Researcher: The target is the Rap1a immunity protein domain-containing protein from Glaciimonas immobilis: MQLLKFSLAAIFFILMSGESSADGGNIYYSGNNLMRWIGSDDRINASRPTGGDFLDSGTLIGYVTGSSDAFSGYLFCPPSGATVGQLMAVTKKYVSDRPARWNESASDLVIDALKDAFPCAKRK

The starting antibody Fv is: VH: EVQLVESGGGLVQPGGSLRLSCAASGFISKYDSTHWVRQAPGKGLEWVASILPYDGDTYYADSVKGRFTISADTSKNTAYLQMNSLRAEDTAVYYCARILVVGKLIKSDYWGQGTLVTVSS VL: DIQMTQSPSSLSASVGDRVTITCRASQSISNLFAWYQQKPGKAPKLLIYSFNILKSGVPSRFSGSRSGTDFTLTISSLQPEDFATYYCQQFYWGLRITFGQGTKVEIK

Structure prediction before any mutation:
Amino acid sequence: MQLLKFSLAAIFFILMSGESSADGGNIYYSGNNLMRWIGSDDRINASRPTGGDFLDSGTLIGYVTGSSDAFSGYLFCPPSGATVGQLMAVTKKYVSDRPARWNESASDLVIDALKDAFPCAKRK
Amino acid sequence: EVQLVESGGGLVQPGGSLRLSCAASGFISKYDSTHWVRQAPGKGLEWVASILPYDGDTYYADSVKGRFTISADTSKNTAYLQMNSLRAEDTAVYYCARILVVGKLIKSDYWGQGTLVTVSS
Amino acid sequence: DIQMTQSPSSLSASVGDRVTITCRASQSISNLFAWYQQKPGKAPKLLIYSFNILKSGVPSRFSGSRSGTDFTLTISSLQPEDFATYYCQQFYWGLRITFGQGTKVEIK
């Protein structure tokens, strides 16, 4: 127990050092995280969903809708009246169908799903 | 911090070809779009072409469609404009721009200083 | 196929004057609308985006507004450094861009 006392100054100094920008360089979630959240969301209708299932479902909804809000009208163009459920269904199908891509960035997969379903450039 | 440098402009005869380059120094997001915008002498700004390097989606103004090709090499942070079948009306300063739109906001915009293309006999 | 009709094409004004430039879109568009300033021999410079948000470092005498498909750039008290050509710009349908034809502002 006494050997587990880390130097707080060294840990604090490391935590205070500047890290690289997160603008386009960092990946915090992958398709594997999306598939976990998708699996949990699918279990919501099971006989005994857990609190973790509701948390993962909420995380998935927030991730999909956040990505949609970030680039809607620029990278992809959902129609007026597109619902959260429709964005979710499109994303779940796209990612679930592509296991070879589950190691890729979660945001890239969501963006690709929404571009596939809702392209803007109809007269390209 | 981020600088764009256009190159490849020059004098060319009608029917000829040129390839413009737009090299970026510094970090740019893979979601930044690249645009070529031209300005004929004494005239206004005219959008020419756009590319999203993320997946290669391209868009062209009607005036250049079929003659110009925009491309990007993300490993070199460089975009290109291949201009074929050049006409006198293509004479302009060609600017490249890198623009990021997030949440319907322009989060960043970078412009080069332009490269002159002259098409004359 | 959205056109941006900008007016006037040129104007002359004195230092201290209020200057107004209008840009009309041919169709209803989103708030992906911007104003650019261009000085001779220089690249365009972003002044205002999302029709009314000043880019960092742009003086507060610049402002933007919207009414339907009409967009307005206002310079509340013209300064000598504001001599330039001003362009409206918008995105529509993906990465496509449209510029207005420009307004040249000359100092009397």

The structures and binding effects described here, however plausible, are predictions rather than measurements.

Numbering each chain sequentially, the first mutant has VH isoleucine in place of Phe27, aspartate in place of Ser33 and leucine in place of Ile99. Phe27 rests against target Gly24, while Ser33 and the Ile99 backbone hydrogen-bond to target Tyr74. Is it going to bind worse?

Modeller: Yes, worse, by prediction. No reliable pose emerges, and no single substitution can be blamed. The starting design remains the running best.

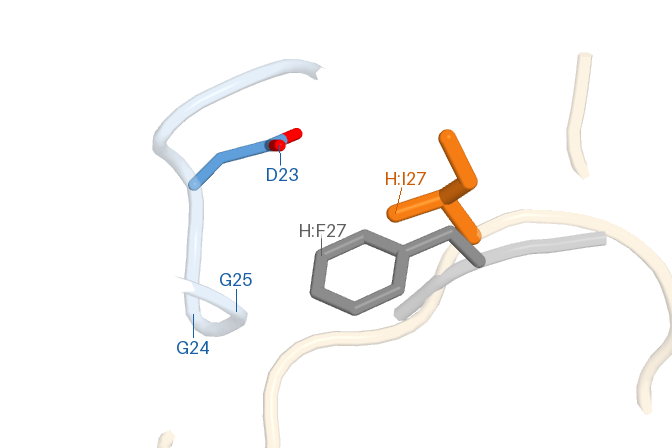
VH isoleucine (orange) in place of Phe27 (gray), laid onto the earlier pose, with target Asp23, Gly24 and Gly25 (blue). Here and below, any dashes link polar atoms that lie close in one sampled model; some don't hold up in repeat predictions, and the text doesn't count them.

Researcher: VL Leu32 grazes target Gly73. Does histidine in its place push affinity up or down?

Modeller: Neither direction, the prediction suggests, so leucine stays. Histidine sits against Gly73, and VH Tyr31 and Ser33 gain backbone hydrogen bonds to target Tyr74, without evident benefit.

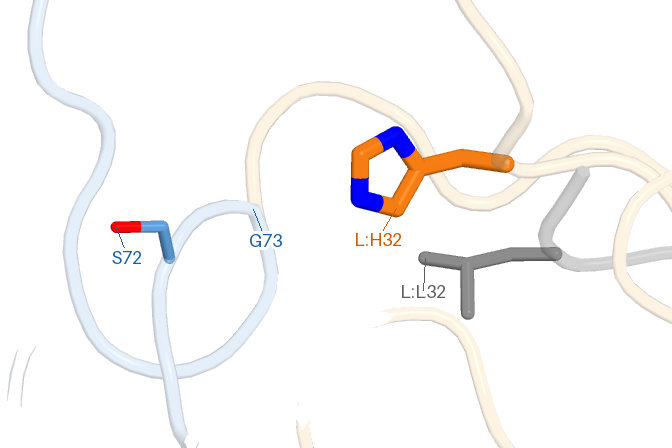
VL histidine in place of Leu32, with target Ser72 and Gly73.

Researcher: VH Lys30 forms a salt bridge with target Asp108. Does tyrosine in its place favour binding or disfavour it?

Modeller: It disfavours predicted binding. The pose is uncertain, but losing the positive partner for Asp108 is a likely cause.

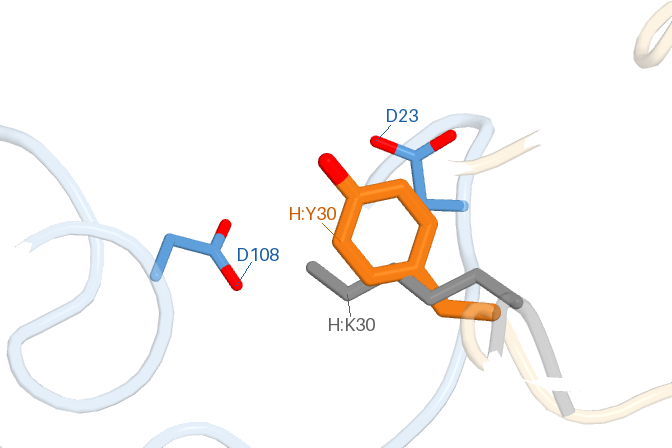
VH tyrosine in place of Lys30, with target Asp23 and Asp108.

Researcher: Take VH proline in place of Ser33, proline in place of Asp55 and threonine in place of Asp57. The serine hydrogen-bonds to target Tyr74, and both aspartates pair with target Lys115. Does this mutant bind less or more avidly than the running best?

Modeller: Less avidly, as modelled, with no dependable pose. Either the lost charges or proline's backbone constraints could be responsible.

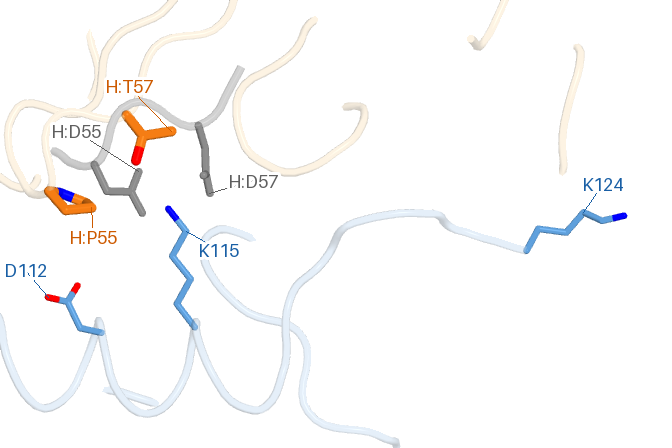
VH threonine in place of Asp57 and proline in place of Asp55, with target Asp112, Lys115 and Lys124.

Researcher: VH Leu52 lies against target Leu75. Is proline in its place predicted to strengthen or weaken binding?

Modeller: Predicted to weaken it. The pose is unresolved, but proline probably sacrifices that hydrophobic contact and may distort CDR-H2.

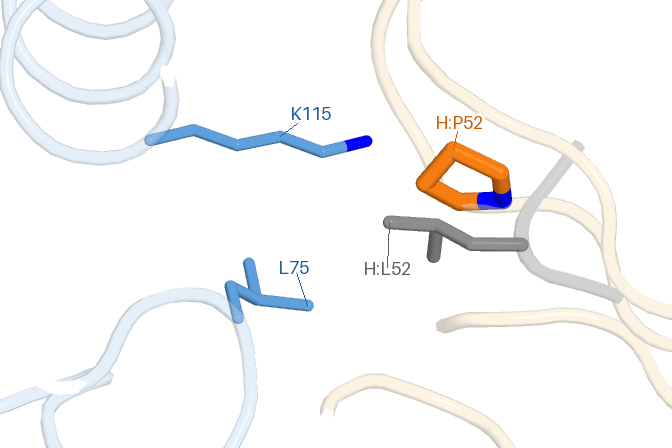
VH proline in place of Leu52, with target Leu75 and Lys115.

Researcher: VL Gly94 brushes target Tyr74 and Cys120. Will a mutant with lysine in its place bind worse?

Modeller: Yes, it is expected to. There is no trustworthy pose; perhaps this spot lacks room for a long side chain or needs glycine's flexibility.

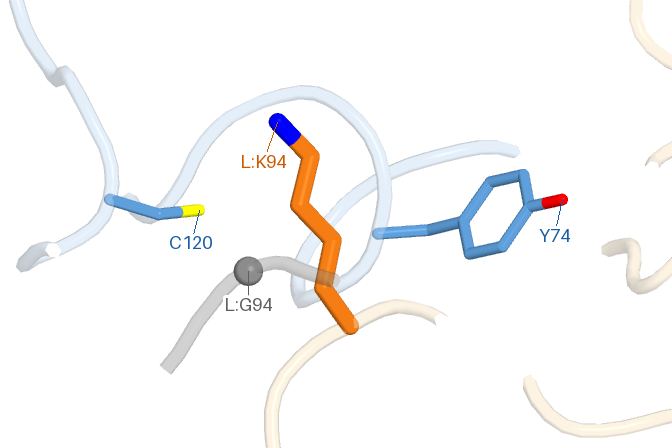
VL lysine in place of Gly94, with target Tyr74 and Cys120.

Researcher: VL Trp93 only skims target Cys120. Does serine in its place move affinity up or down?

Modeller: Up, by a large predicted margin, making this the running best. Serine hydrogen-bonds to the backbone of target Ala121, and VL Arg96 now meets target Arg123. A small polar group probably fits this target loop better than a bulky ring that makes little contact.

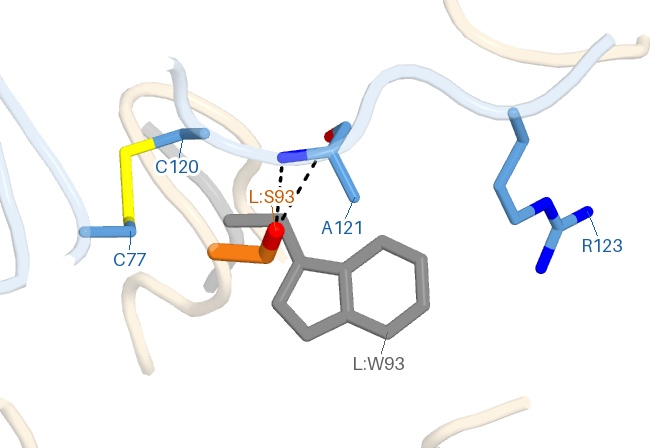
VL serine in place of Trp93, with target Cys77, Cys120, Ala121 and Arg123.

Researcher: Next come VH phenylalanine in place of Ile99, VH arginine in place of Leu105 and VL glycine in place of Arg96. Ile99 now hardly reaches target Tyr74, and Leu105 has no stable contact. Arg96 hydrogen-bonds to the target Ala121 backbone and lies against target Arg123. Does the combination favour binding or disfavour it?

Modeller: It favours computed binding, and all three carry forward. The Phe99 backbone hydrogen-bonds to Tyr74, as do those of VH Tyr31 and Ser33, while Arg105 and Gly96 make no lasting contact. VH Val102, VH Lys104 and VL Phe91 lose contacts with target Phe71, Ser72 and Tyr74, respectively. Removing a positive charge beside Arg123 may help, but the contributions cannot be separated.

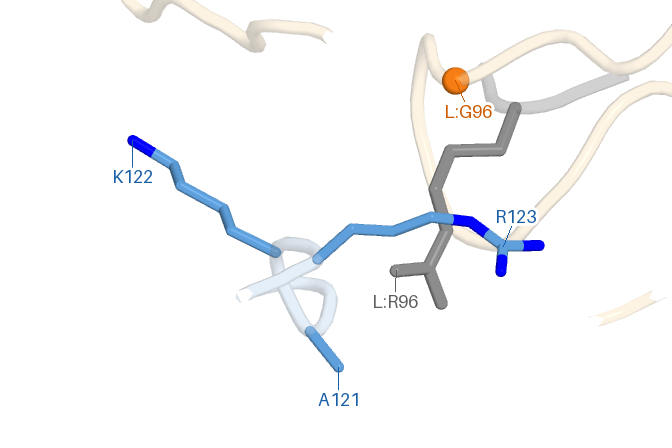
VL glycine in place of Arg96, with target Ala121, Lys122 and Arg123.

Researcher: VH Val101 leans on target Tyr74. Is isoleucine in its place predicted to strengthen or weaken binding?

Modeller: Neither; predicted binding stays about the same, and valine is retained. Isoleucine makes the same contact, so its extra carbon seems to add little.

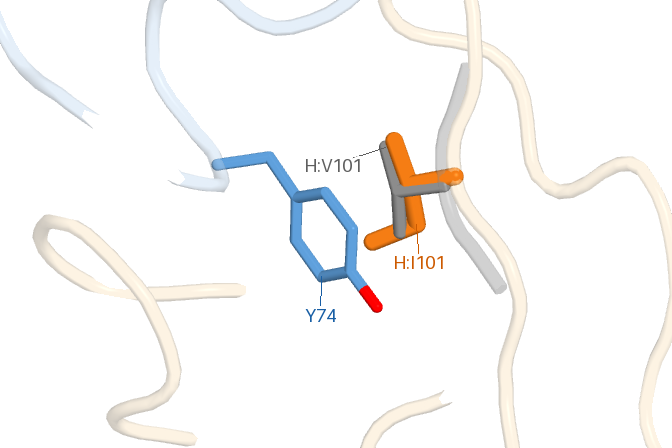
VH isoleucine in place of Val101, with target Tyr74.

Researcher: VL Leu32 still just brushes target Gly73. Is tyrosine in its place going to make binding worse?

Modeller: Yes, far worse in the prediction. Tyrosine presses on Gly73 and the pose shifts. VH Tyr54 gains contacts, but others with target Lys115, Lys122 and Arg123 disappear. The large ring may lever the antibody out of position.

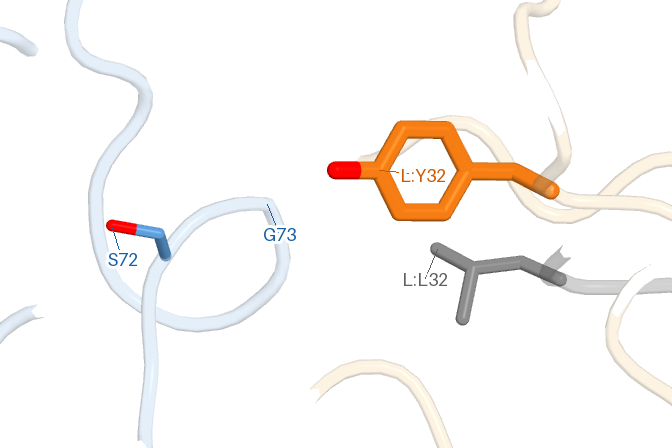
VL tyrosine in place of Leu32, with target Ser72 and Gly73.

Researcher: And does isoleucine in place of that same VL Leu32, beside Gly73, push affinity up or down?

Modeller: Up, as computed, and it becomes the running best. Isoleucine reaches target Tyr74, and VH Lys104 regains its hydrogen bond to the target Ser72 backbone. Branching nearer the backbone may provide a fit to Tyr74 that leucine, histidine and tyrosine miss.

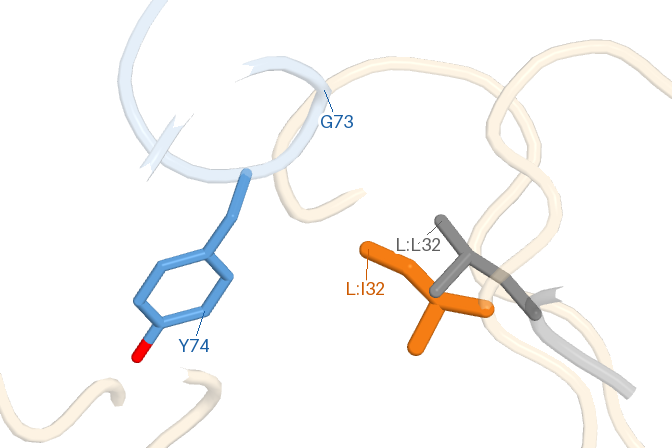
VL isoleucine in place of Leu32, with target Gly73 and Tyr74.

Researcher: VH Gly103 and target Ala70 share a backbone-to-backbone hydrogen bond. Does serine in place of Gly103 favour binding or disfavour it?

Modeller: Neither, it seems from the prediction, so glycine stays. The bond survives, presumably because it needs no side chain, though VL Tyr92 loses touch with target Arg123.

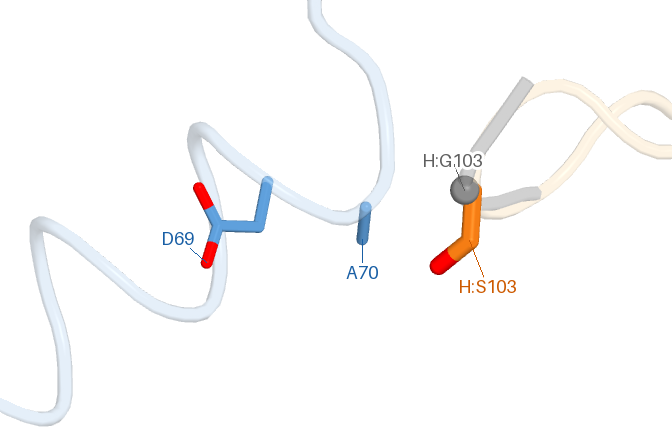
VH serine in place of Gly103, with target Asp69 and Ala70.

Researcher: VL Leu95 nestles against target Tyr74. With proline in its place, does the mutant bind less or more avidly than the running best?

Modeller: Much less avidly, as modelled. Proline still meets Tyr74, and VH Tyr54 even gains contacts, so the contacts don't explain the drop. Proline may strain CDR-L3.

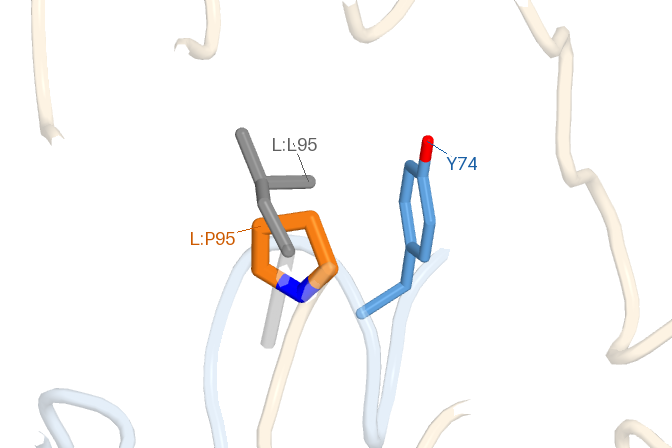
VL proline in place of Leu95, with target Tyr74.

Researcher: VH Tyr54 lies across target Asp108 and Asp112, hydrogen-bonding to the latter. Is arginine in its place predicted to strengthen or weaken binding?

Modeller: Predicted to weaken it greatly. Arginine forms salt bridges with both aspartates, but VH Asp57 loses its packing against target Lys115 and its bridge to target Lys122, and VL Ile32 leaves target Tyr74. The new charge pairs apparently cannot make up for the ring's fit and those losses.

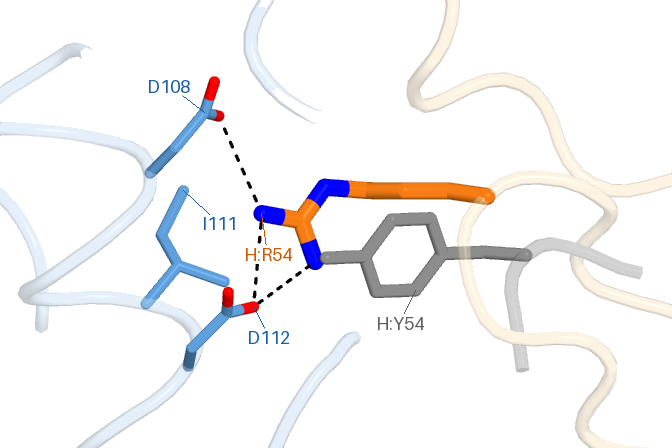
VH arginine in place of Tyr54, with target Asp108, Ile111 and Asp112.

Researcher: Consider VH alanine in place of Asp32, aspartate in place of Gly56 and isoleucine in place of Val101. Asp32 grazes target Tyr74, Val101 rests on it, and Gly56 has no consistent contact. Will this mutant bind worse?

Modeller: Yes, predicted binding is far worse. Contacts at those positions are unchanged, while VH Val102 gains target Phe71 and VL Ile32 loses Tyr74. Ile101 alone made little difference earlier, so I suspect the other two substitutions, perhaps through loop shape.

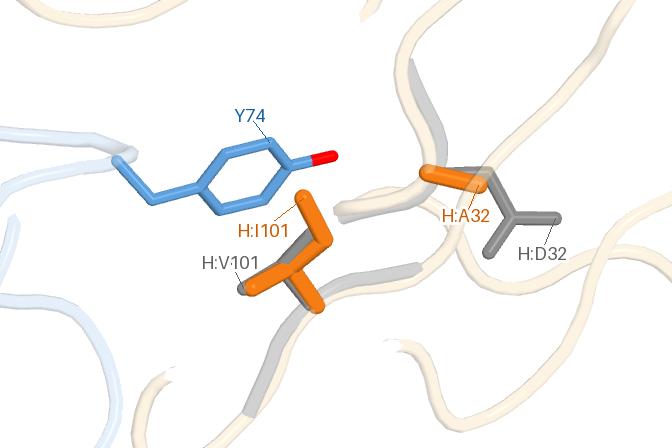
VH isoleucine in place of Val101 and alanine in place of Asp32, with target Tyr74.

Researcher: VL Ile97 has no lasting contact with the target. Does serine in its place send affinity up or down?

Modeller: Neither direction, as far as the prediction shows, so isoleucine stays. Serine doesn't engage the target either, which may explain the tolerance, although VL Ile32 slips off target Tyr74.

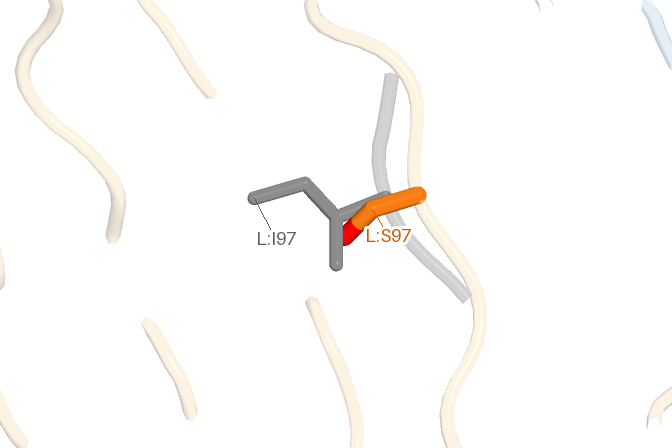
VL serine in place of Ile97, with no target residue close enough to draw.

Researcher: VH Leu100 lightly touches target Tyr74. Does isoleucine in its place favour binding or disfavour it?

Modeller: It strongly disfavours modelled binding. Isoleucine makes no stable contact. Tyr74 gains VL Phe91 but loses its packing with VH Ser33 and its hydrogen bonds to the VH Tyr31 and Phe99 backbones. The altered branching may disturb the loops holding it.

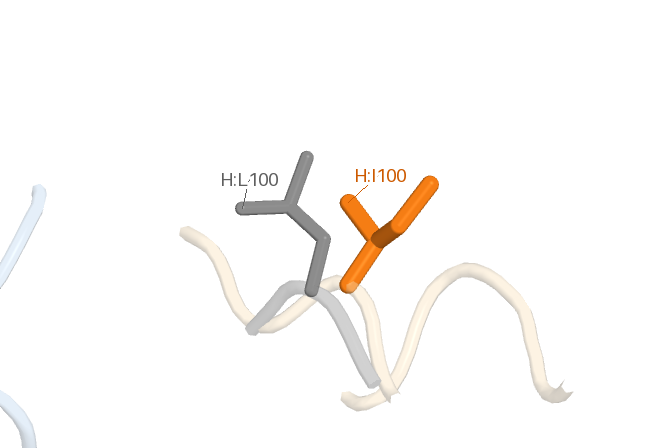
VH isoleucine in place of Leu100, with the old binder laid onto the new pose and no target residue close enough to draw.

Researcher: Which design is best overall?

Modeller: The one carrying VH Phe99 and Arg105 with VL Ile32, Ser93 and Gly96. It has a confidently modelled interface and is predicted to bind far better than the start: VH: EVQLVESGGGLVQPGGSLRLSCAASGFISKYDSTHWVRQAPGKGLEWVASILPYDGDTYYADSVKGRFTISADTSKNTAYLQMNSLRAEDTAVYYCARFLVVGKRIKSDYWGQGTLVTVSS VL: DIQMTQSPSSLSASVGDRVTITCRASQSISNIFAWYQQKPGKAPKLLIYSFNILKSGVPSRFSGSRSGTDFTLTISSLQPEDFATYYCQQFYSGLGITFGQGTKVEIK

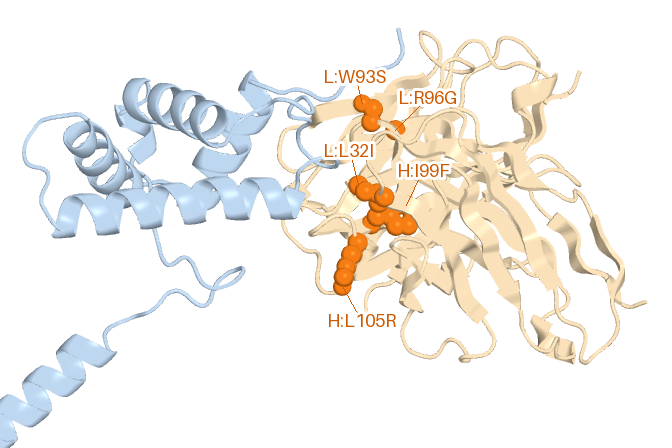
The final complex, with the target pale blue, the binder pale orange and side chains that differ from the start as orange spheres.

Researcher: What does this target want from a binder?

Modeller: The predictions favour surrounding target Tyr74 with aliphatic side chains at VH 101, VL 32 and VL 95, supported by backbone hydrogen bonds from VH 31, 33 and 99. Hydrophobic VH Leu52 covers target Leu75. Along the target helix, they favour positive VH Lys30 opposite Asp108, aromatic VH Tyr31 and Tyr54 against Ile111 and Asp112, and acidic VH Asp55 and Asp57 opposite Lys115. Near target Cys120 and Ala121, they favour small residues: VL Ser93 and Gly94.

They argue against proline at VH 52 or VL 95, tyrosine at VH 30 or VL 32, and lysine at VL 94. They also warn against trusting charge matching or chemical similarity alone, since arginine at VH 54 and isoleucine at VH 100 both sharply weaken predicted binding.